A surface crowded with arginines poses a chemical problem: its side chains are long, flexible and well hydrated, and a binder must repay the cost of ordering them and displacing their water. The site considered here belonged to a replication-relaxation family protein from Mycobacterium avium, and the binder was an 88-residue minibinder.

Target sequence: MTTPNTGGSDRLHVVLLRLLADHHNALTTAQLRDLATEDLDRVGGVPLVNEVVYRALRTLLRRGTVRRHRSGGRHVQWSLTPSGRAAVHTESRAQ

Starting binder: NFYYFNIIMSMESPKELGEFLLKFLEENDDEEEFDEVADAVSVWYRKQAKKGKGSKKAIKYIQQLGDAILDGDAEKVEKITKKIKKNQ

Folding the sequences together gives this model.
């Protein structure tokens, strides 16, 4: 038995992967927070904070679906790995 | 590896933390060390908020410092650290 409320973190993970797939450039944690907040806010959701988004990205990093990049004193940026791109395709097919 | 975690947990003030983070971000590109620091700052910030000491503004600056490190934003860390120093 599956409940929608237990999928809050899973929904954020799906949204973050989709956002990264939709954008050509790597995105910062704050950019992902703002984009994900807008995406989730359509259903009256609570605004996201950086820590929640960062922890979700860390989980995706551990799964090997995103990578993190920090160079030249720039902000931390995130992008999809090949595994992450495949995961987005698999999610699209399952629907 | 707990080297940075232990250093951060030993900090006594948000000023001290801000100065350390700025130096860390300027000198360090290692992903594992960054993860360790980010985790430690999150724990440190929650401990400070739990203590309930200081002004409402000081607590807000500590939260902003935590957010800035999660972005790797050295300029923001520096700006916030300067504000913390002025409000002591």

All structures were computer models, and all effects on binding were predicted from them, not measured. Each variant was made from the working design, the best so far, and compared with it. The starting binder had no reliably modeled position on the target.

## Design 1: A74L

Relative to the working design, A74L made the predicted interaction neither stronger nor weaker. With either alanine or the larger leucine in helix 5, the binder could not be placed reliably. The mutation was not kept.

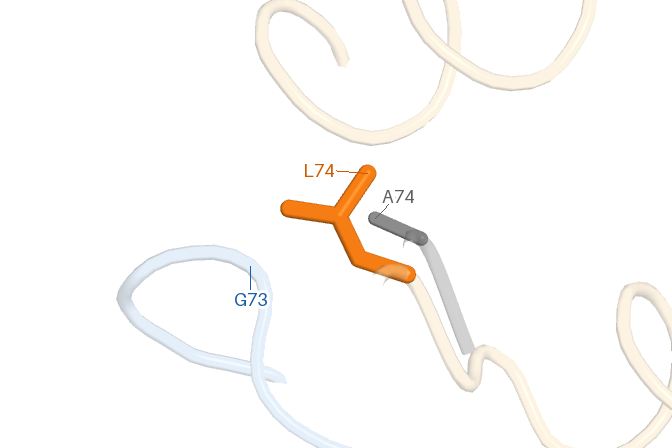
A74L near target Gly73, with the old side chain gray, the new one orange and the target blue. Dashes in these pictures mark polar contacts in a single prediction; the text goes by what most predictions agree on, which may be fewer bonds.

## Design 2: L25P/D35E

Of the working design and the L25P/D35E variant, the better predicted binder was the working design. Neither docked convincingly. Proline lacks a backbone NH and may have disturbed helix 2, but its effect could not be separated from that of the longer acid in helix 3.

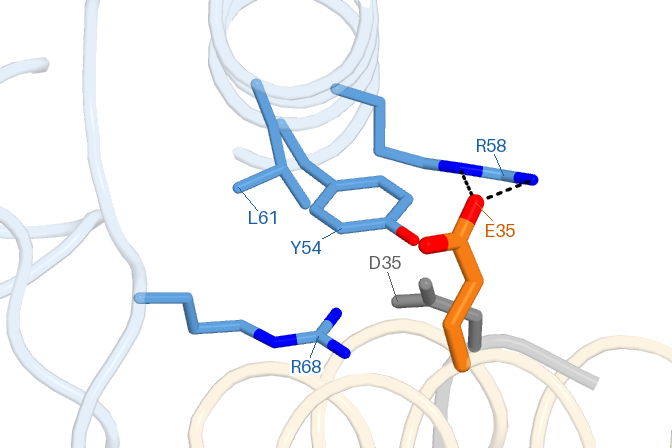
D35E with target Tyr54, Arg58, Leu61 and Arg68.

## Design 3: D29Q

Modeling suggested that, upon D29Q, the binder roughly retained its affinity. The neutral glutamine, in a loop, only grazed target Arg70, apparently too little to matter. The starting sequence remained the working design.

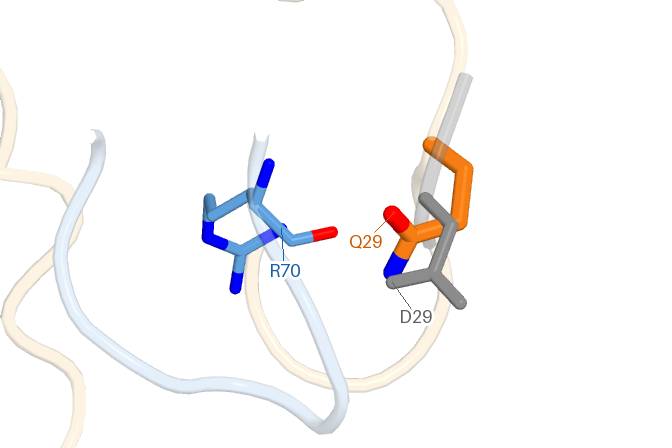
D29Q beside target Arg70.

## Design 4: E31D/L70A

Our model suggested that E31D/L70A greatly enhanced recognition of the target. A defined interface now appeared. In helix 3, Asp31 lay against target Arg68 and formed a salt bridge with it. In helix 4, Ala70 rested on target Asn50 and Tyr54, with its backbone hydrogen-bonded to target Thr29.

Both mutations shortened a side chain, which may have let the helices approach more closely, although neither could be credited alone. This variant became the working design.

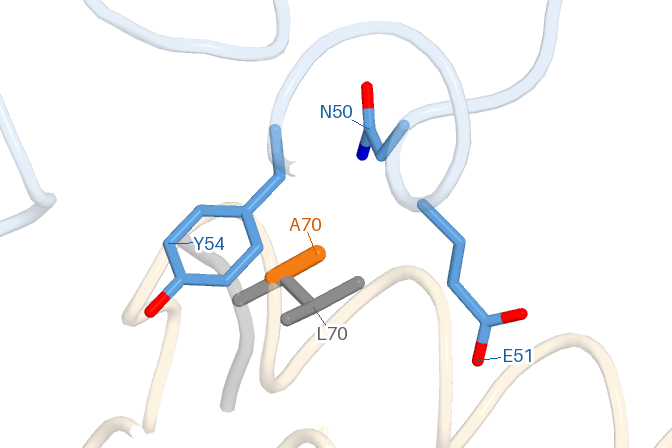
L70A with target Asn50, Glu51 and Tyr54.

## Design 5: D71L

Carrying D71L, the binder was predicted to be far weaker than the working design. Asp71, in helix 4, had hydrogen-bonded to the backbone of target Thr29 and Ala30, touched target His75, and made a main-chain hydrogen bond with target Val76. Leucine is similar in shape but its side chain cannot accept hydrogen bonds, a likely reason why the binding mode dissolved.

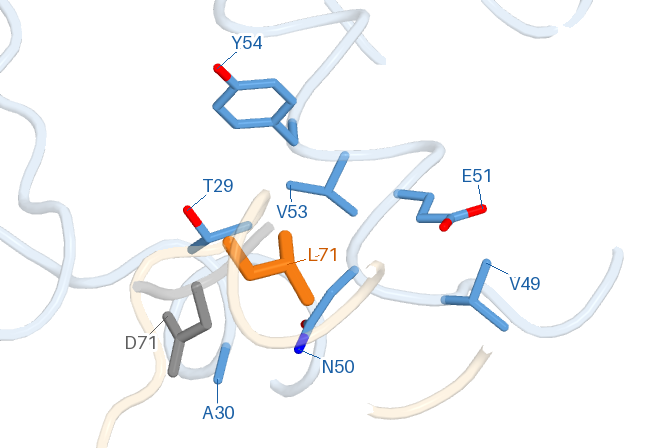
D71L laid onto the earlier pose, near target Thr29, Ala30 and Asn50.

## Design 6: D35E

With D35E alone, affinity was expected to fall sharply. Asp35 had hydrogen-bonded to target Tyr54 and formed salt bridges with target Arg58 and Arg68. Glutamate preserved the charge, yet the variant had no dependable pose. One extra methylene probably carried the carboxylate beyond the point where these partners converged.

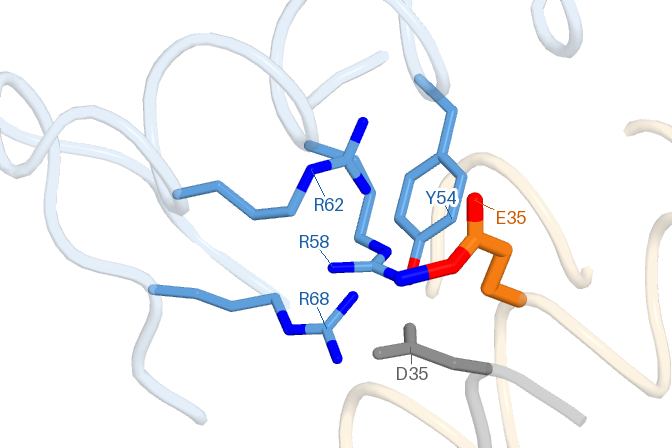
D35E among target Tyr54, Arg58 and Arg68.

## Design 7: A38G

Relative to the working design, A38G made the predicted interaction much weaker. The methyl group of Ala38 had sat against target Tyr54, and without it the binder's placement became uncertain. Glycine both removes that contact and favors helix less, so either effect could have contributed.

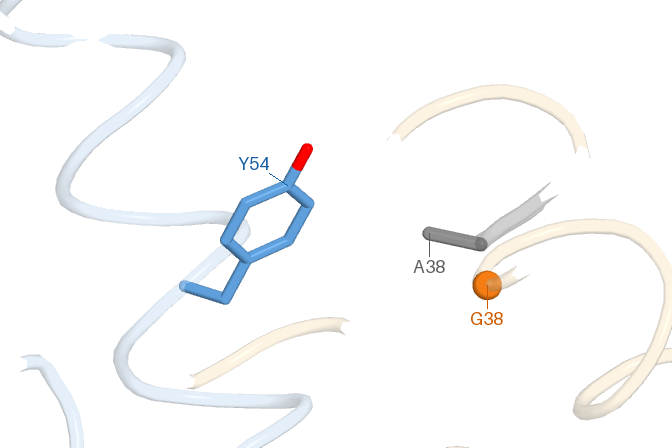
A38G laid onto the earlier pose, beside target Tyr54.

## Design 8: K76A

Between the working design and the K76A variant, the model preferred the variant. Neither lysine nor alanine at this helix 5 position made lasting contact with the target, so contacts did not explain the gain. Removing a positive charge may have eased repulsion from the arginine-rich site, or alanine may have steadied the helix. K76A was carried forward.

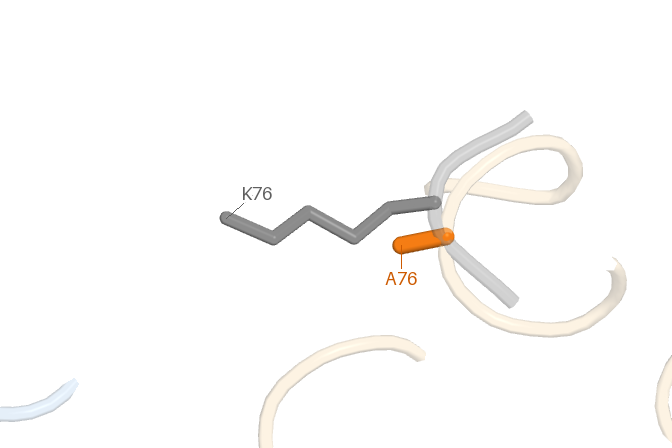
K76A, with no target residue close enough to be drawn.

## Design 9: D39E

Modeling suggested that, upon D39E, the binder lost much of its affinity. Asp39, one helical turn from Asp35, had formed a salt bridge with target Arg58, whereas the glutamate variant found no clear binding mode. Here too, the reach of the acid appeared to matter as well as its charge.

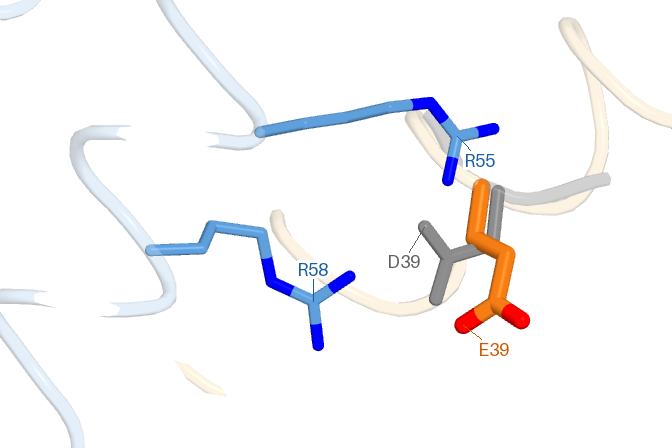
D39E with target Arg55 and Arg58.

## Design 10: D35W/A38F

Our model suggested that D35W/A38F severely hindered recognition. Tryptophan removed the carboxylate that had linked target Tyr54, Arg58 and Arg68, while phenylalanine put a ring where a methyl group had met that tyrosine. The complex was no longer well defined, plausibly through lost charge, crowding or both.

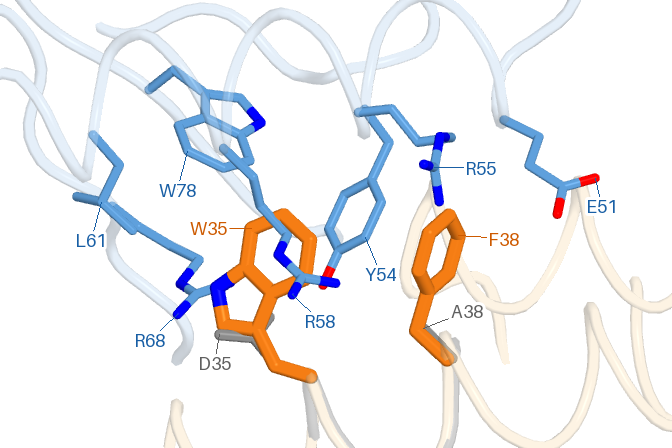
D35W/A38F laid onto the earlier pose, near target Tyr54, Arg55, Arg58 and Arg68.

## Design 11: F34L

Carrying F34L, the binder was probably weaker than the working design. Phe34, in helix 3, had fitted against target Tyr54, Arg70 and Val76, which leucine only brushed. Binder Asn28 also lost a hydrogen bond to target Arg70, although the backbone of binder Leu25 gained one. A flat aromatic ring seemed to fill this space better than a smaller, branched group.

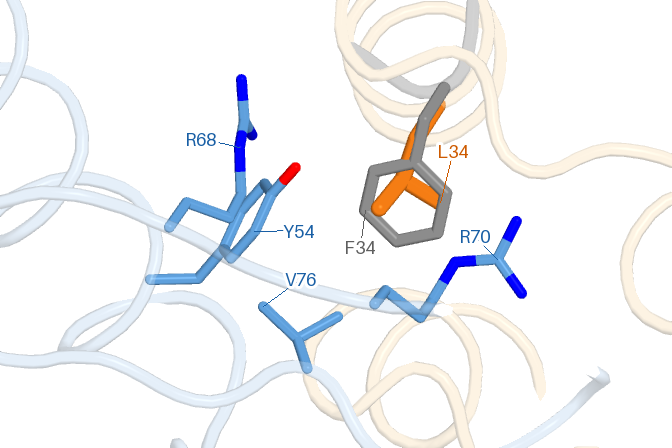
F34L among target Tyr54, Arg68, Arg70 and Val76.

## Design 12: D29E/D31A

With D29E/D31A, affinity was expected to drop steeply, and no trustworthy pose remained. Asp29 had made only glancing contact with target Arg70, whereas Asp31 formed salt bridges with both Arg68 and Arg70 in the working design. Loss of the acid at position 31 was thus the likelier cause, though the pair did not isolate it.

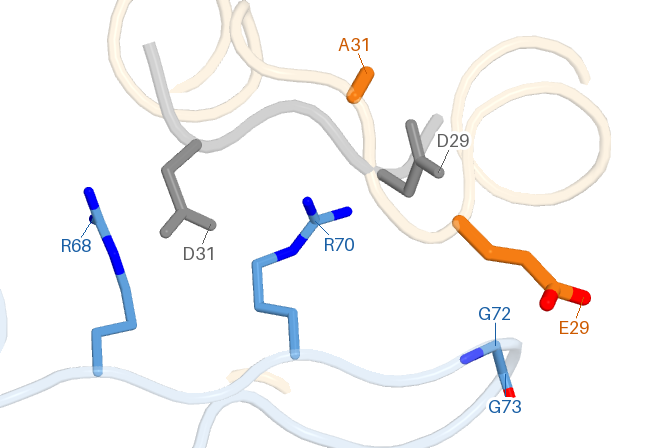
D29E/D31A laid onto the earlier pose, near target Arg68 and Arg70.

## Design 13: D31Q

Relative to the working design, D31Q made the computed interaction far weaker. Glutamine can hydrogen-bond, but it is longer and neutral and cannot replace the salt bridges to target Arg68 and Arg70. The binder again lacked a settled position, as it had with alanine here and with the original glutamate. Together these results suggested a need for both negative charge and short reach.

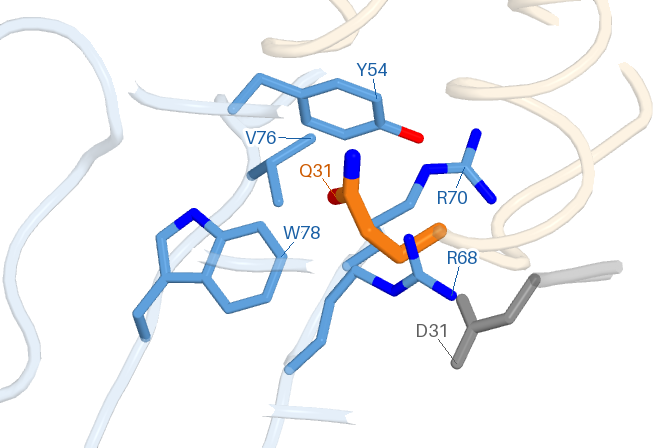
D31Q laid onto the earlier pose, near target Arg68 and Arg70.

## Design 14: L25A/F34W

Of the working design and the L25A/F34W variant, the working design was by far the better predicted binder. Leu25 had only skimmed target Arg70, and Ala25 instead made a backbone hydrogen bond to target Arg74. Trp34 kept contact with target Arg70 but not with Tyr54 or Val76.

Binder Asn28 also lost its hydrogen bonds to target Arg70, and binder Asp71 its packing against target Thr29. The larger ring may have displaced the binder, although L25A could have shared responsibility.

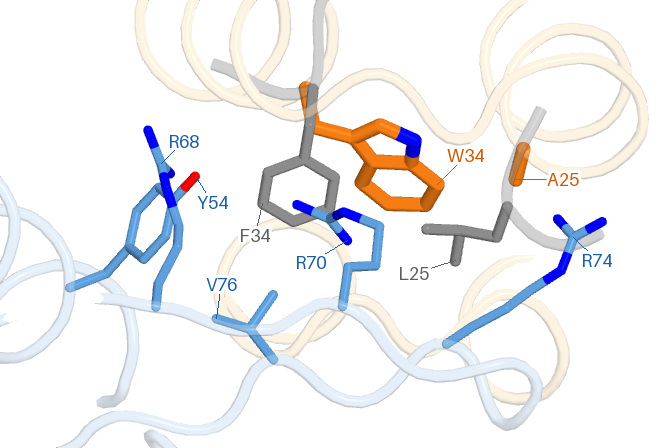
L25A/F34W with target Tyr54, Arg70, Arg74 and Val76.

## Design 15: F34E/A70F

Modeling suggested that, upon F34E/A70F, the binder suffered a large loss of affinity. Phe34 and Ala70 had both contacted target Tyr54, and the variant could not be placed with any certainty. Glutamate put a charge where a nonpolar ring had packed, and phenylalanine added bulk where a methyl had sufficed. Either could have disrupted the fit.

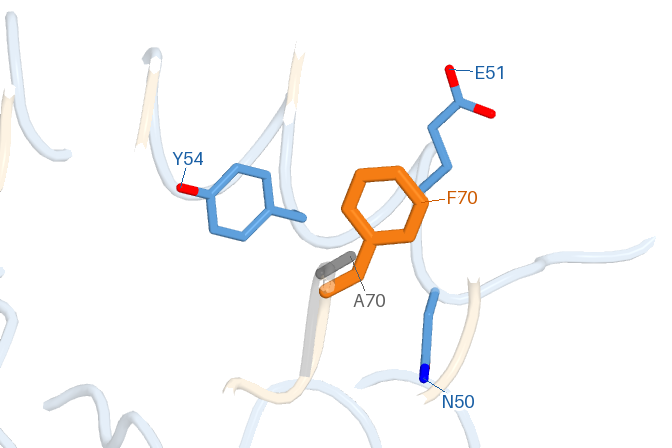
A70F with target Asn50, Glu51 and Tyr54.

## Design 16: D71E

Our model suggested that D71E strongly hindered recognition. Glutamate retained the carboxylate that leucine had lacked, but the binding mode was lost all the same. The backbone of target Thr29 and Ala30 has little freedom to move, so its hydrogen bonds probably required an acceptor at the distance that aspartate provided.

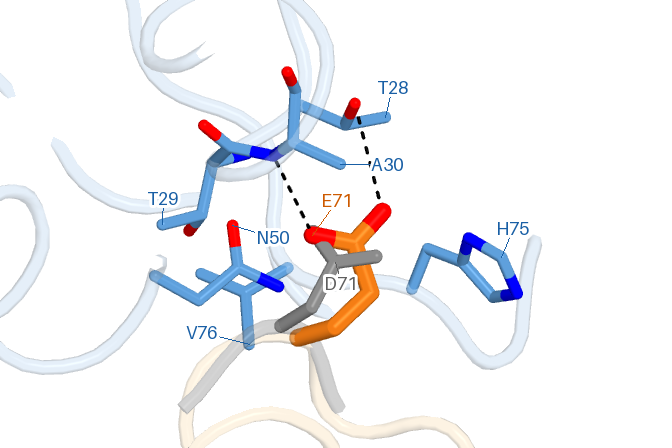
D71E near target Thr29, Ala30, His75 and Val76.

## Design 17: G66Q

Carrying G66Q, the binder was predicted to be stronger than the working design. Gly66, in helix 4, had made no persistent contact, whereas glutamine reached target Glu51 and lay against it. The added contact and glutamine's greater helix propensity could both have helped. G66Q joined the working design.

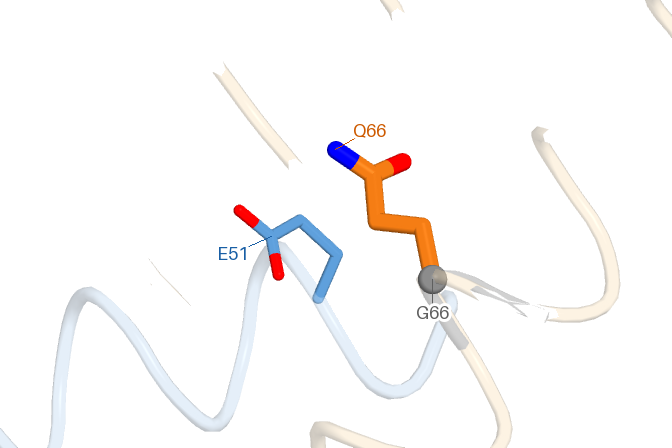
G66Q beside target Glu51.

## Design 18: Y45A

With Y45A, affinity was expected to fall. Neither side chain at this helix 3 position consistently touched the target, yet the salt bridge from binder Asp31 to target Arg68 disappeared. The tyrosine may have supported the fold that positioned the helix, and it was retained.

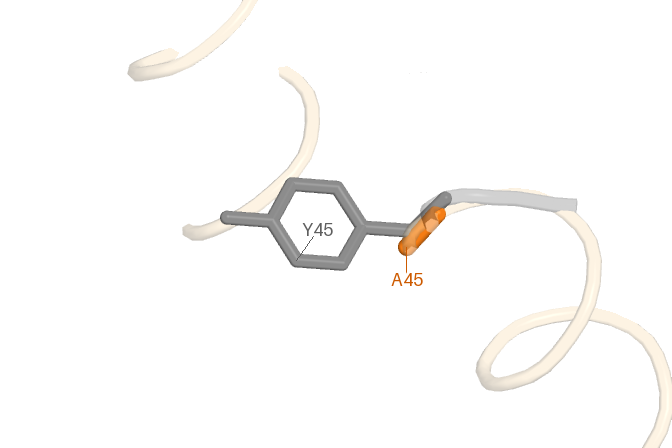
Y45A, with no target residue close enough to be drawn.

## What the predictions favored

The best binder was design 17, which carried E31D/G66Q/L70A/K76A. It had a confidently modeled interface and was predicted to bind far better than the starting sequence.

Final binder: NFYYFNIIMSMESPKELGEFLLKFLEENDDDEEFDEVADAVSVWYRKQAKKGKGSKKAIKYIQQLQDAIADGDAEAVEKITKKIKKNQ

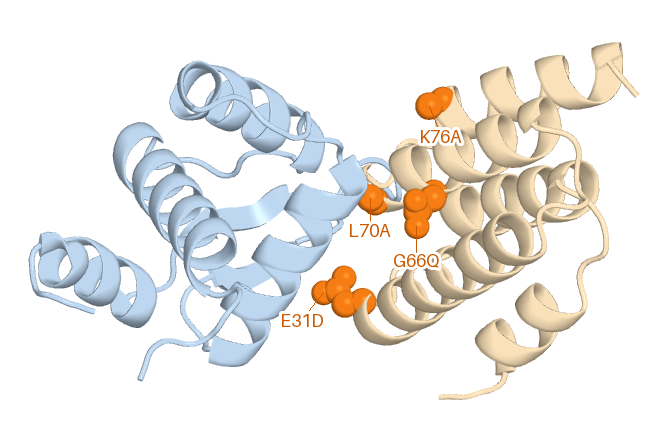
The final complex, with the target pale blue, the binder pale orange and the mutated side chains as orange spheres.

The predictions favored short acids along helix 3, with binder Asp31, Asp35 and Asp39 pairing among target Arg55, Arg58 and Arg68. They also favored aspartate at binder position 71, against the backbone of target Thr29 and Ala30. Around target Tyr54, the preferred arrangement was the ring of binder Phe34 with small alanines at positions 38 and 70.

Polar binder residues completed the interface. Gln66 lay against target Glu51, Ser42 hydrogen-bonded to target Glu51 and Arg55, Asp67 to target Asn50 and Glu51, and Asn28 to target Arg70, although the last three were never varied. Away from the interface, the models preferred alanine to lysine at binder position 76 and tyrosine to alanine at 45.

The changes to avoid were lengthening or neutralizing the key aspartates, replacing Phe34, placing glycine at position 38 and, less certainly, adding bulk at 38 or 70. In these models, complementary charge was not enough unless it was delivered at the right distance.